Target, the bacillithiol system protein YtxJ from Cytophagales: MSYPLNWKSLDTIEEFDRLVETSRDKPALIFKHRPSSPESTHALQTLEADWSISPENLDLYMVDVMKDKDVAEAVTDMAGVINEYPQVLLFADGVTMYDESREMISVKKIKLALKIINRTFKWMETRV

Starting antibody Fv: VH: QVQLVQSGAEVKKPGSSVKVSCKASGGIFSHDLIHWVRQAPGQGLEWMGEIVPRFDVIDYNQRFKGRVTITADESTSTAYMELSSLRSEDTAVYYCARSDNPGEDDYLDIWGQGTLVTVSS VL: DIVMTQTPLSLSVTPGQPASISCRSSQSPLDILGFINLHWYLQKPGQSPQLLIYEEKPRASGVPDRFSGSGSGTDFTLKISRVEAEDVGVYYCMQSRLLPFTFGQGTKLEIK

Backbone model:
């Protein structure tokens, strides 16, 4: 999937497991997408239009909830949240720190959640 | 609309502990950040720590190094701050304050009324 | 810890005149996400602190437009264009970029 934000496809459970582990050093955002949904596509377009987060500060992943159903379920099972789309989940230090769904998804909310993650966990303390 | 109501004033002896409560109403407690800030008589404000109830994440000001314990009870929408091994310099007004959930704001926009803790022998 | 230094520590103002309070941080409150983590509070006599200005410039709900914030780098200013009797109290700047959160020493504003 080739968007201006350079989303990486999350296609396998093994890739999701690696994402969770690498989130101990750098936060990761998962966008759960249904490409056939106008609502899901609109949310993605809004994120891309408003995006102002450097790739140095956040890894971006996308799950196609219809194509990769097992991965989408593993993500929501681990996070302990209701399975929805569109939905974003923010992983840091091996856990889900933030989730948001549908029309409430915004760049500002993601940035504010990152602000708290950055000051709370080791990742923030290694920055000057 | 959102309110933070704290427990009443306390008088304590040196070496004892105090536990101050902070009950939230009018918002979603589990998504808020609850902070504790103290103010000695005639002095400025000193941040003690924070809790994010939803994530069970707690940060302390290292100045209080092992003497402060912050907890929260989501079922009663109440946060607690316990300060142990009290000294006379711990005499202060203790405030709780909240910032909105992680996706909204992180500055202290709502404050409790304060709880005076007096430590005297 | 980021040290916040306020000047002046005390200010006596004739009603209707302007007031200006400076706050200097030992490190920039600008974070890597672009937030300016510098806030202003007023503690009126016998009251809890209340938020005036957040993130350098925006006013909190209900705060009159005679209050304004500005700044650059590590130097920040709170201005009151026309001081009124209700503005009496102690003003604090606070940084929320790094833990622990830290406040300036406070600036006591009085009416002449």
């Amino acid at each position: 999937m080739s968007y201006p934000l350079n989303w990486k496809s999350l296609d396998t459970i093994e890739e999701f497991d690696r994402l969770v582990e690498t989130s101990r050093d750098k936060p990761a955002l998962i966008f759960k997408h249904r490409p056939s949904s106008p609502e899901s596509t609109h949310a993605l377009q809004t994120l891309e239009a408003d995006w102002s987060i450097s790739p140095e500060n956040l890894d971006l992943y996308m799950v196609d909830v219809m194509k990769d159903k097992d991965v989408a379920e593993a993500v929501t099972d681990m996070a302990g949240v209701i399975n929805e789309y569109p939905q974003v989940l923010l992983f840091a230090d091996g856990v889900t720190m933030y989730d948001e769904s549908r029309e409430m998804i915004s760049v500002k909310k993601i940035k504010l959640a990152l602000k708290i993650i950055n000051r709370t966990f080791k990742w923030m303390e290694t920055r000057v | 609309q959102v309110q933070l109501v704290q427990s009443g004033a306390e008088v304590k002896k040196p070496g004892s502990s105090v536990k101050v409560s902070c009950k939230a109403s009018g918002g979603i407690f589990s998504h808020d950040l609850i902070h504790w800030v103290r103010q000695a008589p005639g002095q400025g404000l000193e941040w003690m720590g924070e809790i994010v109830p939803r994530f069970d994440v707690i940060d302390y000001n290292q100045r209080f190094k092992g003497r402060v314990t912050i907890t929260a009870d989501e079922s009663t929408s109440t946060a607690y701050m316990e300060l142990s091994s009290l000294r006379s310099e711990d005499t202060a007004v203790y405030y709780c304050a909240r910032s909105d959930n992680p996706g909204e704001d992180d500055y202290l926009d709502i404050w409790g009324q304060g709880t005076l803790v007096t430590v005297s022998s | 810890d980021i040290v916040m230094t306020q000047t002046p520590l005390s200010l006596s103002v004739t009603p209707g005149q302007p007031a200006s309070i400076s706050c200097r941080s030992s490190q920039s409150p600008l974070d890597i996400l672009g937030f300016i983590n510098l806030h202003w509070y007023l503690q009126k006599p016998g009251q809890s602190p209340q938020l005036l200005i957040y993130e350098e410039k925006p006013r909190a709900s209900g705060v009159p437009d005679r209050f304004s914030g500005s700044g650059s780098g590590t130097d920040f200013t709170l201005k009151i264009s026309r001081v009124e009797a209700e503005d009496v109290g102690v003003y604090y700047c606070m940084q929320s970029r790094l833990l622990p959160f830290t406040f300036g020493q406070g600036t006591k504003l009085e009416i002449k």

The site centred on a target helix running from K108 to T120, where basic side chains surrounded hydrophobic L112, A113 and I116. A strand (T96 to E100) and the C-terminal loop lay alongside. In the starting design, acidic heavy-chain residues paired with target K109, K115 and R119, CDR-H2 reached the strand, and CDR-L1 lay over target K111 to K115.

Residues are numbered sequentially along each chain, not by an antibody scheme. All structures and outcomes came from a model's predictions of the interface, and none was measured.

Trial 1 made light-chain S96L in CDR-L3, and the variant was expected to be a stronger binder than the start. Serine and leucine alike only grazed target K115 and R119, so direct contacts did not explain the gain. Heavy-chain D106 picked up packing against target L112, perhaps because the larger residue helped seat the neighbouring loops. The change was kept.

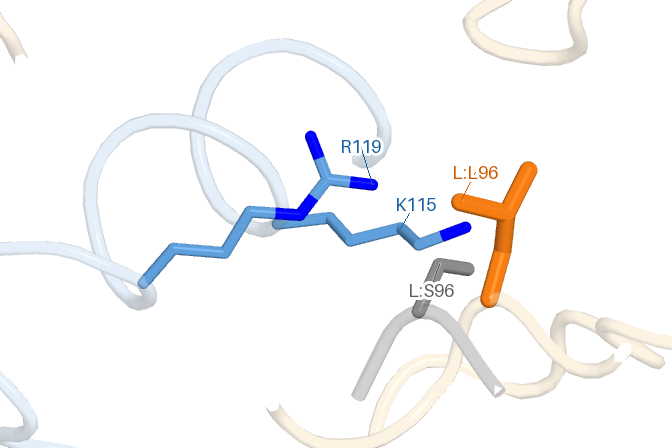
Light-chain S96L beside target K115 and R119, with the old side chain gray, the new one orange and target residues blue. Dashes in these pictures mark polar contacts in a single prediction; the text goes by what most predictions agree on, which may be fewer bonds.

Trial 2 combined heavy-chain G103W and D106Y with light-chain F101D, giving a predicted weaker binder than the best design so far. In CDR-H3, tryptophan reached target Y98, A113 and I116, where glycine had hardly met the target. Tyrosine lay along the helix and hydrogen-bonded to target R119, but gave up aspartate's salt bridges to K115 and R119. The new CDR-L3 aspartate swapped packing on R119 for a salt bridge. Lost charge pairing at K115 may have outweighed the added packing, though no change was isolated. None was kept.

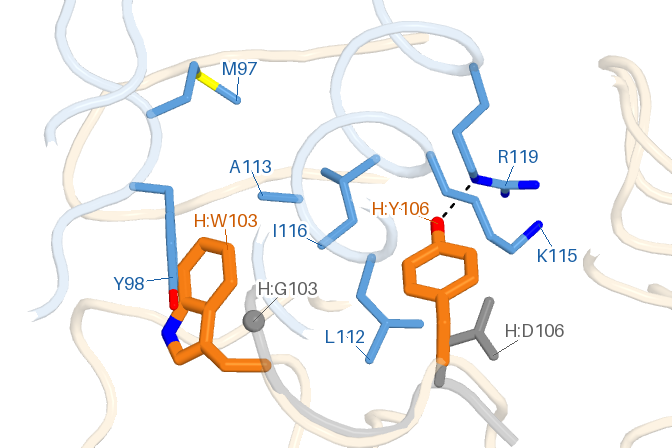
Heavy-chain D106Y and G103W with target Y98, L112, K115, I116 and R119.

In trial 3, heavy-chain V57I and N101Y with light-chain P58K were expected to strengthen binding. In CDR-H3, N101 had lacked a steady partner, whereas tyrosine packed against target Y98, A113 and I116 and hydrogen-bonded to the M97 backbone, spanning strand and helix. CDR-H2 position 57 moved its packing from target T120 to M97, and CDR-L2 position 58 had no lasting contact either way. The tyrosine seemed the likeliest contributor, but this trial could not separate the three. All were carried forward.

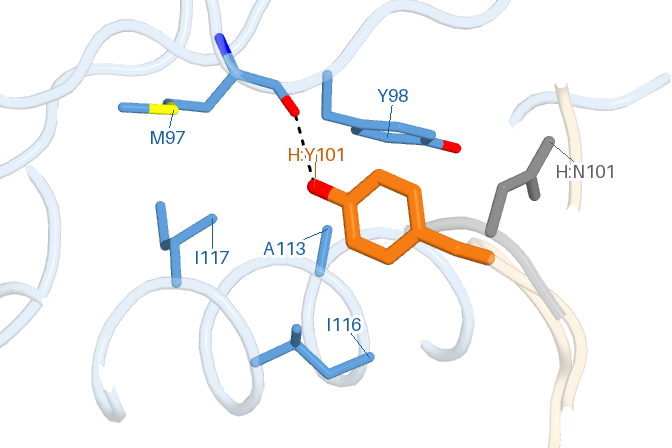
Heavy-chain N101Y among target M97, Y98, A113, I116 and I117.

Heavy-chain E50T, in trial 4, was expected to give a weaker binder and was dropped. The CDR-H2 glutamate had rested against target R119 and formed a salt bridge with it, and short, neutral threonine did neither. Heavy-chain D105 also switched its salt bridge from target K108 to K115. The arginine appeared to benefit from an acid long enough to reach it.

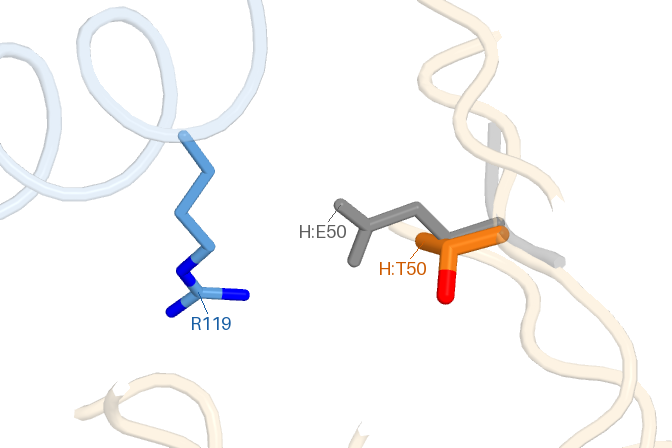
Heavy-chain E50T next to target R119.

Trial 5 tested light-chain L33P in CDR-L1, and predicted binding fell sharply. Leucine had nestled among target K111, L114, K115 and M124. Proline retained the backbone hydrogen bond to K111 but none of the packing, and other light-chain contacts with target T126 and V128 disappeared. Its compact, rigid ring probably could not cover the same nonpolar surface. Leucine stayed.

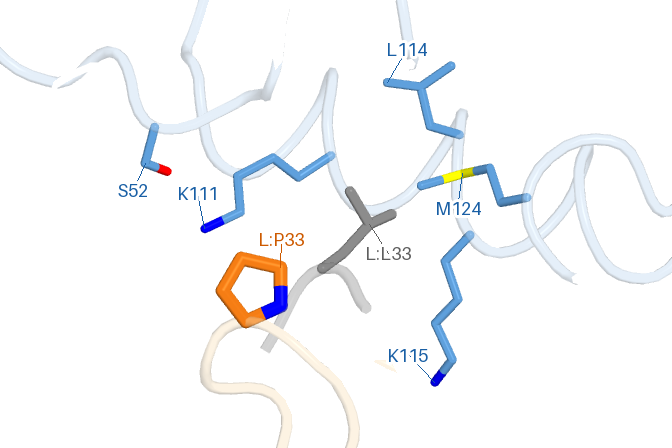
Light-chain L33P with target K111, L114, K115 and M124.

With heavy-chain Y101L, trial 6 produced what was expected to be a weaker binder. Leucine touched target L112 and I116 on the helix, but lost tyrosine's packing on Y98 and A113 and its hydrogen bond to the M97 backbone. Heavy-chain L33 and P102 lost packing too. Hydrophobicity alone seemed insufficient here, which supported a role for tyrosine's ring and hydroxyl in trial 3. Tyrosine was retained.

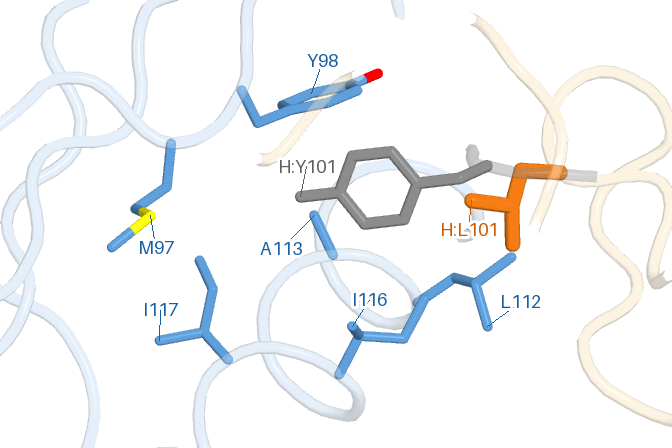
Heavy-chain Y101L with target M97, Y98, L112, A113 and I116.

Trial 7, light-chain F35L, lowered the expected binding strength. The CDR-L1 phenylalanine had covered target K111, L112 and K115, while leucine reached only K111, and some heavy-chain contacts also lapsed. A broad ring probably suited this patch, since the hydrocarbon stems of lysines can extend the nonpolar surface around a leucine. The change was discarded.

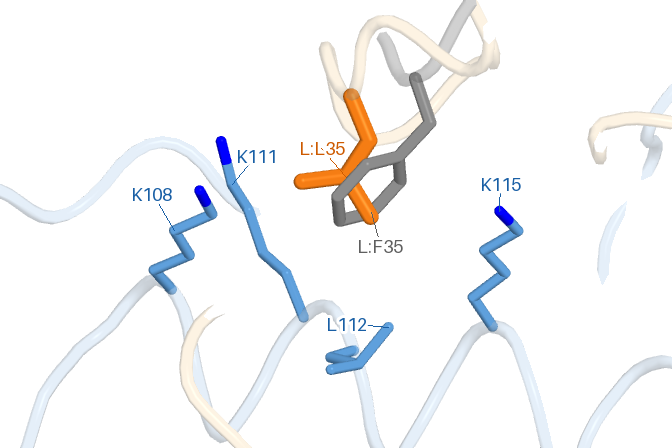
Light-chain F35L beside target K108, K111, L112 and K115.

After light-chain L30Q in trial 8, the design was expected to bind about as well as the best design so far. This CDR-L1 leucine had touched the target's terminal V128, and glutamine found no steady partner. That peripheral contact apparently mattered little. The change was not adopted.

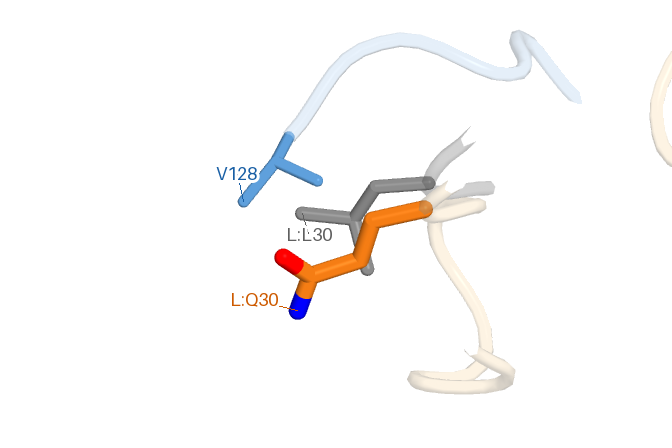
Light-chain L30Q near target V128.

Trial 9 introduced heavy-chain P102E in CDR-H3 and left predicted binding essentially level. Proline had packed against target Y98 and K109. Glutamate formed a salt bridge with K109 but sat near the like charge of target E100. Heavy-chain R54 also traded its salt bridge with target D99 for a backbone hydrogen bond, and heavy-chain Y101 lost its bond to target M97. Gains and losses may have cancelled, and proline remained.

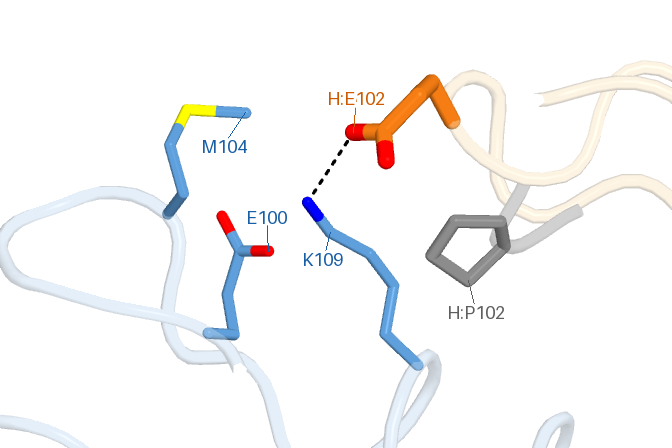
Heavy-chain P102E with target E100, M104 and K109, the old binder laid onto the new pose.

Light-chain L98S, in trial 10, was expected to make neither a stronger nor a weaker binder. The CDR-L3 leucine had leaned on target T126, a contact that serine did not maintain. As in trial 8, an individual packing contact on the target's tail seemed dispensable. The best design so far was unchanged.

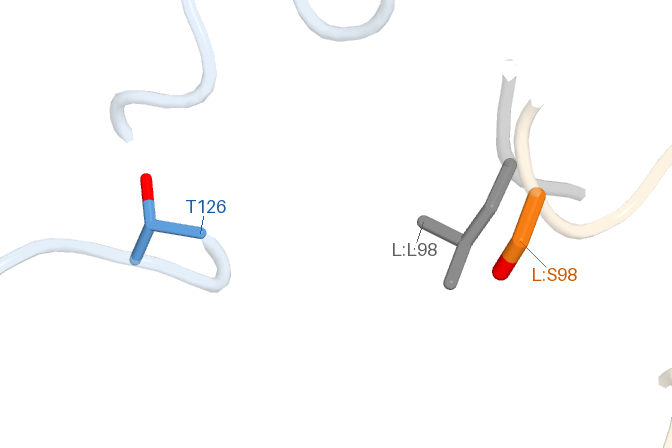
Light-chain L98S near target T126.

Trial 11 made light-chain N37K in CDR-L1, and a far weaker binder was predicted. Asparagine had hydrogen-bonded to target K115. The variant could not be placed reliably on the target, so its contacts were unknown. A longer, positive side chain beside K115 could plausibly bring both crowding and repulsion. The change was rejected.

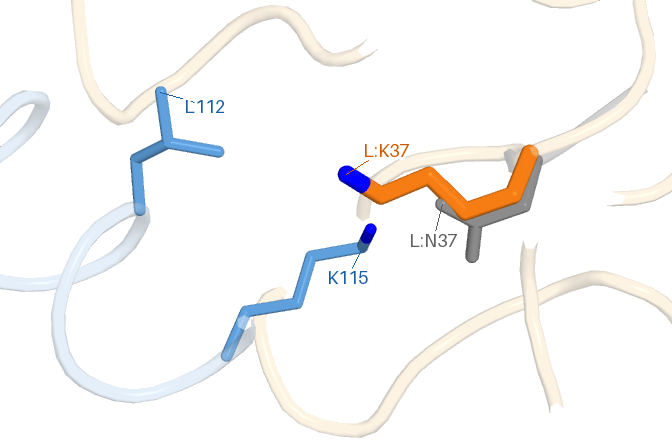
Light-chain N37K with target L112 and K115, the variant laid onto the earlier design's pose.

In trial 12, heavy-chain R54S was expected to weaken binding greatly. The CDR-H2 arginine had formed a salt bridge with target D99, and serine offered neither its charge nor its reach. Nearby, heavy-chain I57 lost target M97 and heavy-chain D59 lost its hydrogen bond to target T120, suggesting that the pairing helped anchor the whole loop. Arginine was kept.

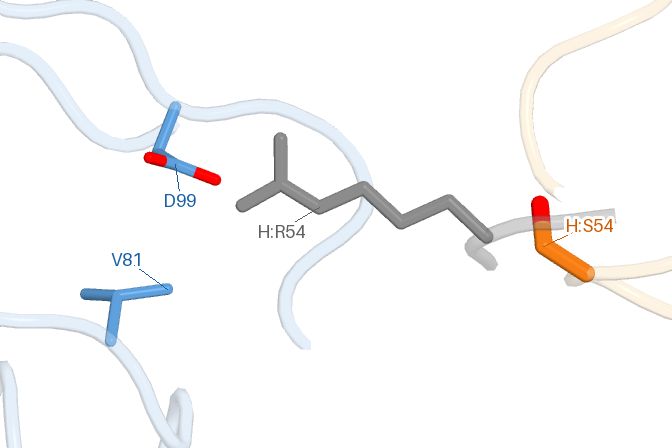
Heavy-chain R54S with target V81 and D99.

Trial 13 tried light-chain N37Q, which was expected to be a much weaker binder. Although glutamine has the same amide as asparagine, it only brushed target K115 and made no hydrogen bond. Light-chain L30 and L33 also lost packing on the target's tail. Since a neutral replacement fared badly as well, charge alone was unlikely to explain trial 11, and side-chain length probably mattered in both. Asparagine stayed.

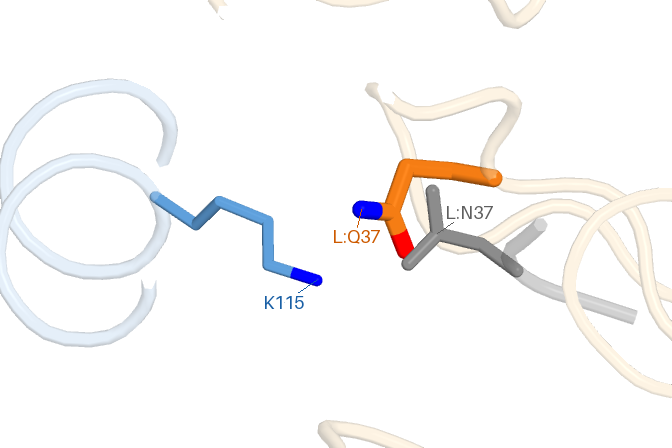
Light-chain N37Q next to target K115.

Heavy-chain F55L and Y101L came together with light-chain F35P in trial 14, and expected binding dropped steeply. In CDR-H2, F55 had covered target T96, M97 and Y98, while leucine, in a shifted pose, met Y98, A113 and I116. Neither heavy-chain L101 nor light-chain P35 held a steady contact. Removing aromatic rings from both strand and helix may have unseated the antibody. Y101L had been unfavorable alone, but each change's share here was unresolved, and all were dropped.

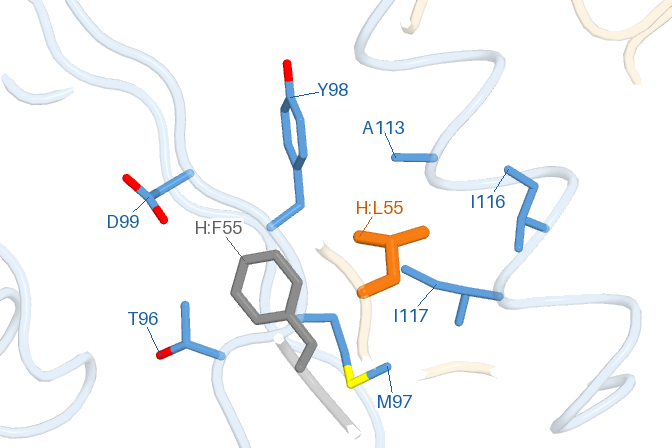
Heavy-chain F55L with target T96, M97, Y98, A113 and I116.

Trial 15, heavy-chain G103D, yielded a predicted weaker binder. Glycine had only skimmed target K109 and L112, and aspartate gained a salt bridge with K109. However, heavy-chain E104 lost its backbone hydrogen bond to target K108, and light-chain contacts with target T126 and V128 lapsed. Glycine's small size or flexibility may have suited the loop, a reading also compatible with trial 2. It was left in place.

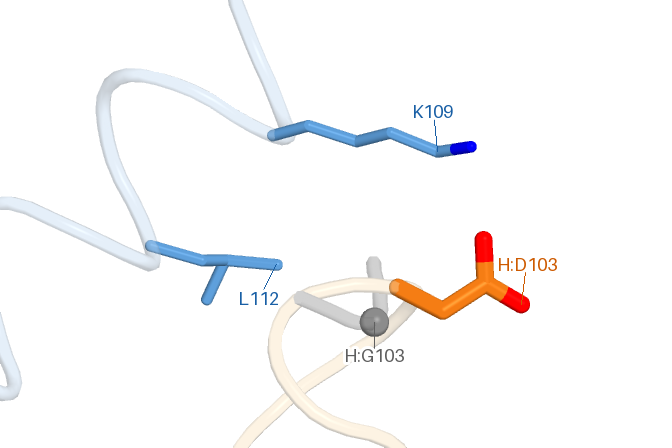
Heavy-chain G103D beside target K109 and L112.

In trial 16, heavy-chain P102Y was expected to give a far stronger binder. Tyrosine preserved proline's packing on target Y98, gave up that on K109 and added a hydrogen bond to D99, while heavy-chain E104 lost its backbone bond to target K108. Unlike the glutamate of trial 9, tyrosine offered a ring and a polar group without bringing negative charge near target E100, which may explain the difference. The change was carried forward.

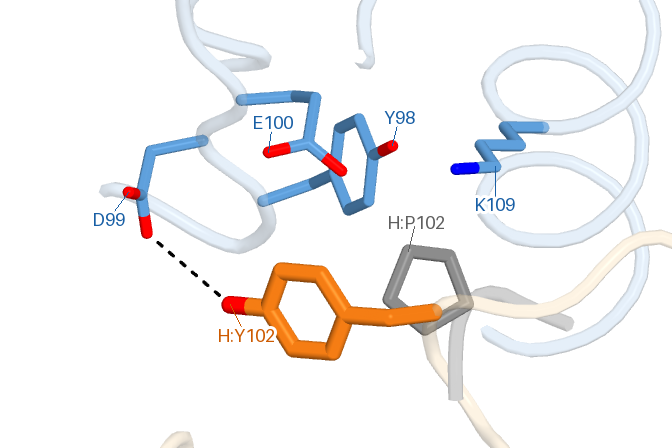
Heavy-chain P102Y with target Y98, D99, E100 and K109.

Trial 17 joined heavy-chain D105L to light-chain F35V and R97H, for a much weaker predicted binder than the best design so far. Leucine forfeited the CDR-H3 salt bridge to target K108, and valine merely grazed K115 where phenylalanine had packed broadly. In CDR-L3, histidine lost arginine's hydrogen bonds and packing with target T126. The pose shifted, and heavy-chain R54 paired with target E100 instead of D99. The loss could not be assigned to one change, and none was kept.

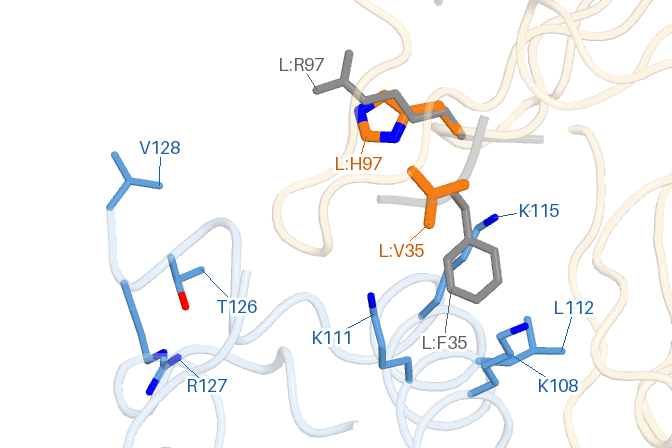
Light-chain F35V and R97H with target K111, L112, K115 and T126.

The best design overall came from trial 16 and was expected to be a far stronger binder than the start, with a confidently modelled interface. It carried heavy-chain V57I, N101Y and P102Y and light-chain P58K and S96L.

Its sequence: VH: QVQLVQSGAEVKKPGSSVKVSCKASGGIFSHDLIHWVRQAPGQGLEWMGEIVPRFDIIDYNQRFKGRVTITADESTSTAYMELSSLRSEDTAVYYCARSDYYGEDDYLDIWGQGTLVTVSS VL: DIVMTQTPLSLSVTPGQPASISCRSSQSPLDILGFINLHWYLQKPGQSPQLLIYEEKKRASGVPDRFSGSGSGTDFTLKISRVEAEDVGVYYCMQLRLLPFTFGQGTKLEIK

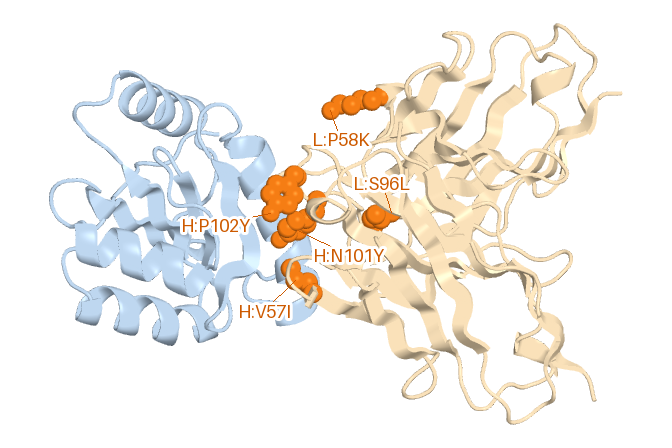
The whole final complex, with the target pale blue, the binder pale orange and side chains that differ from the start as orange spheres.

The predictions favored a binder that held the target's strand and helix together. At the strand, that meant tyrosines at heavy-chain 101 and 102, each combining packing with a hydrogen bond, and arginine at heavy-chain 54 facing target D99. Along the helix, they favored an acid at heavy-chain 50 for target R119, and leucine at light-chain 33, an aromatic ring at 35 and a short amide at 37 around target K115. Leucine was preferred to serine at light-chain 96. Heavy-chain F55, D105 and D106 and light-chain R97 and F101 also made contacts, but were changed only in combinations.

The predictions tolerated polar replacements at light-chain 30 and 98, by the target's tail. They disfavored longer side chains at light-chain 37, proline at light-chain 33, aliphatic replacements for the interface aromatics and loss of glycine at heavy-chain 103. Although the helix was rich in basic residues, extra acids facing target K109 brought no predicted gain.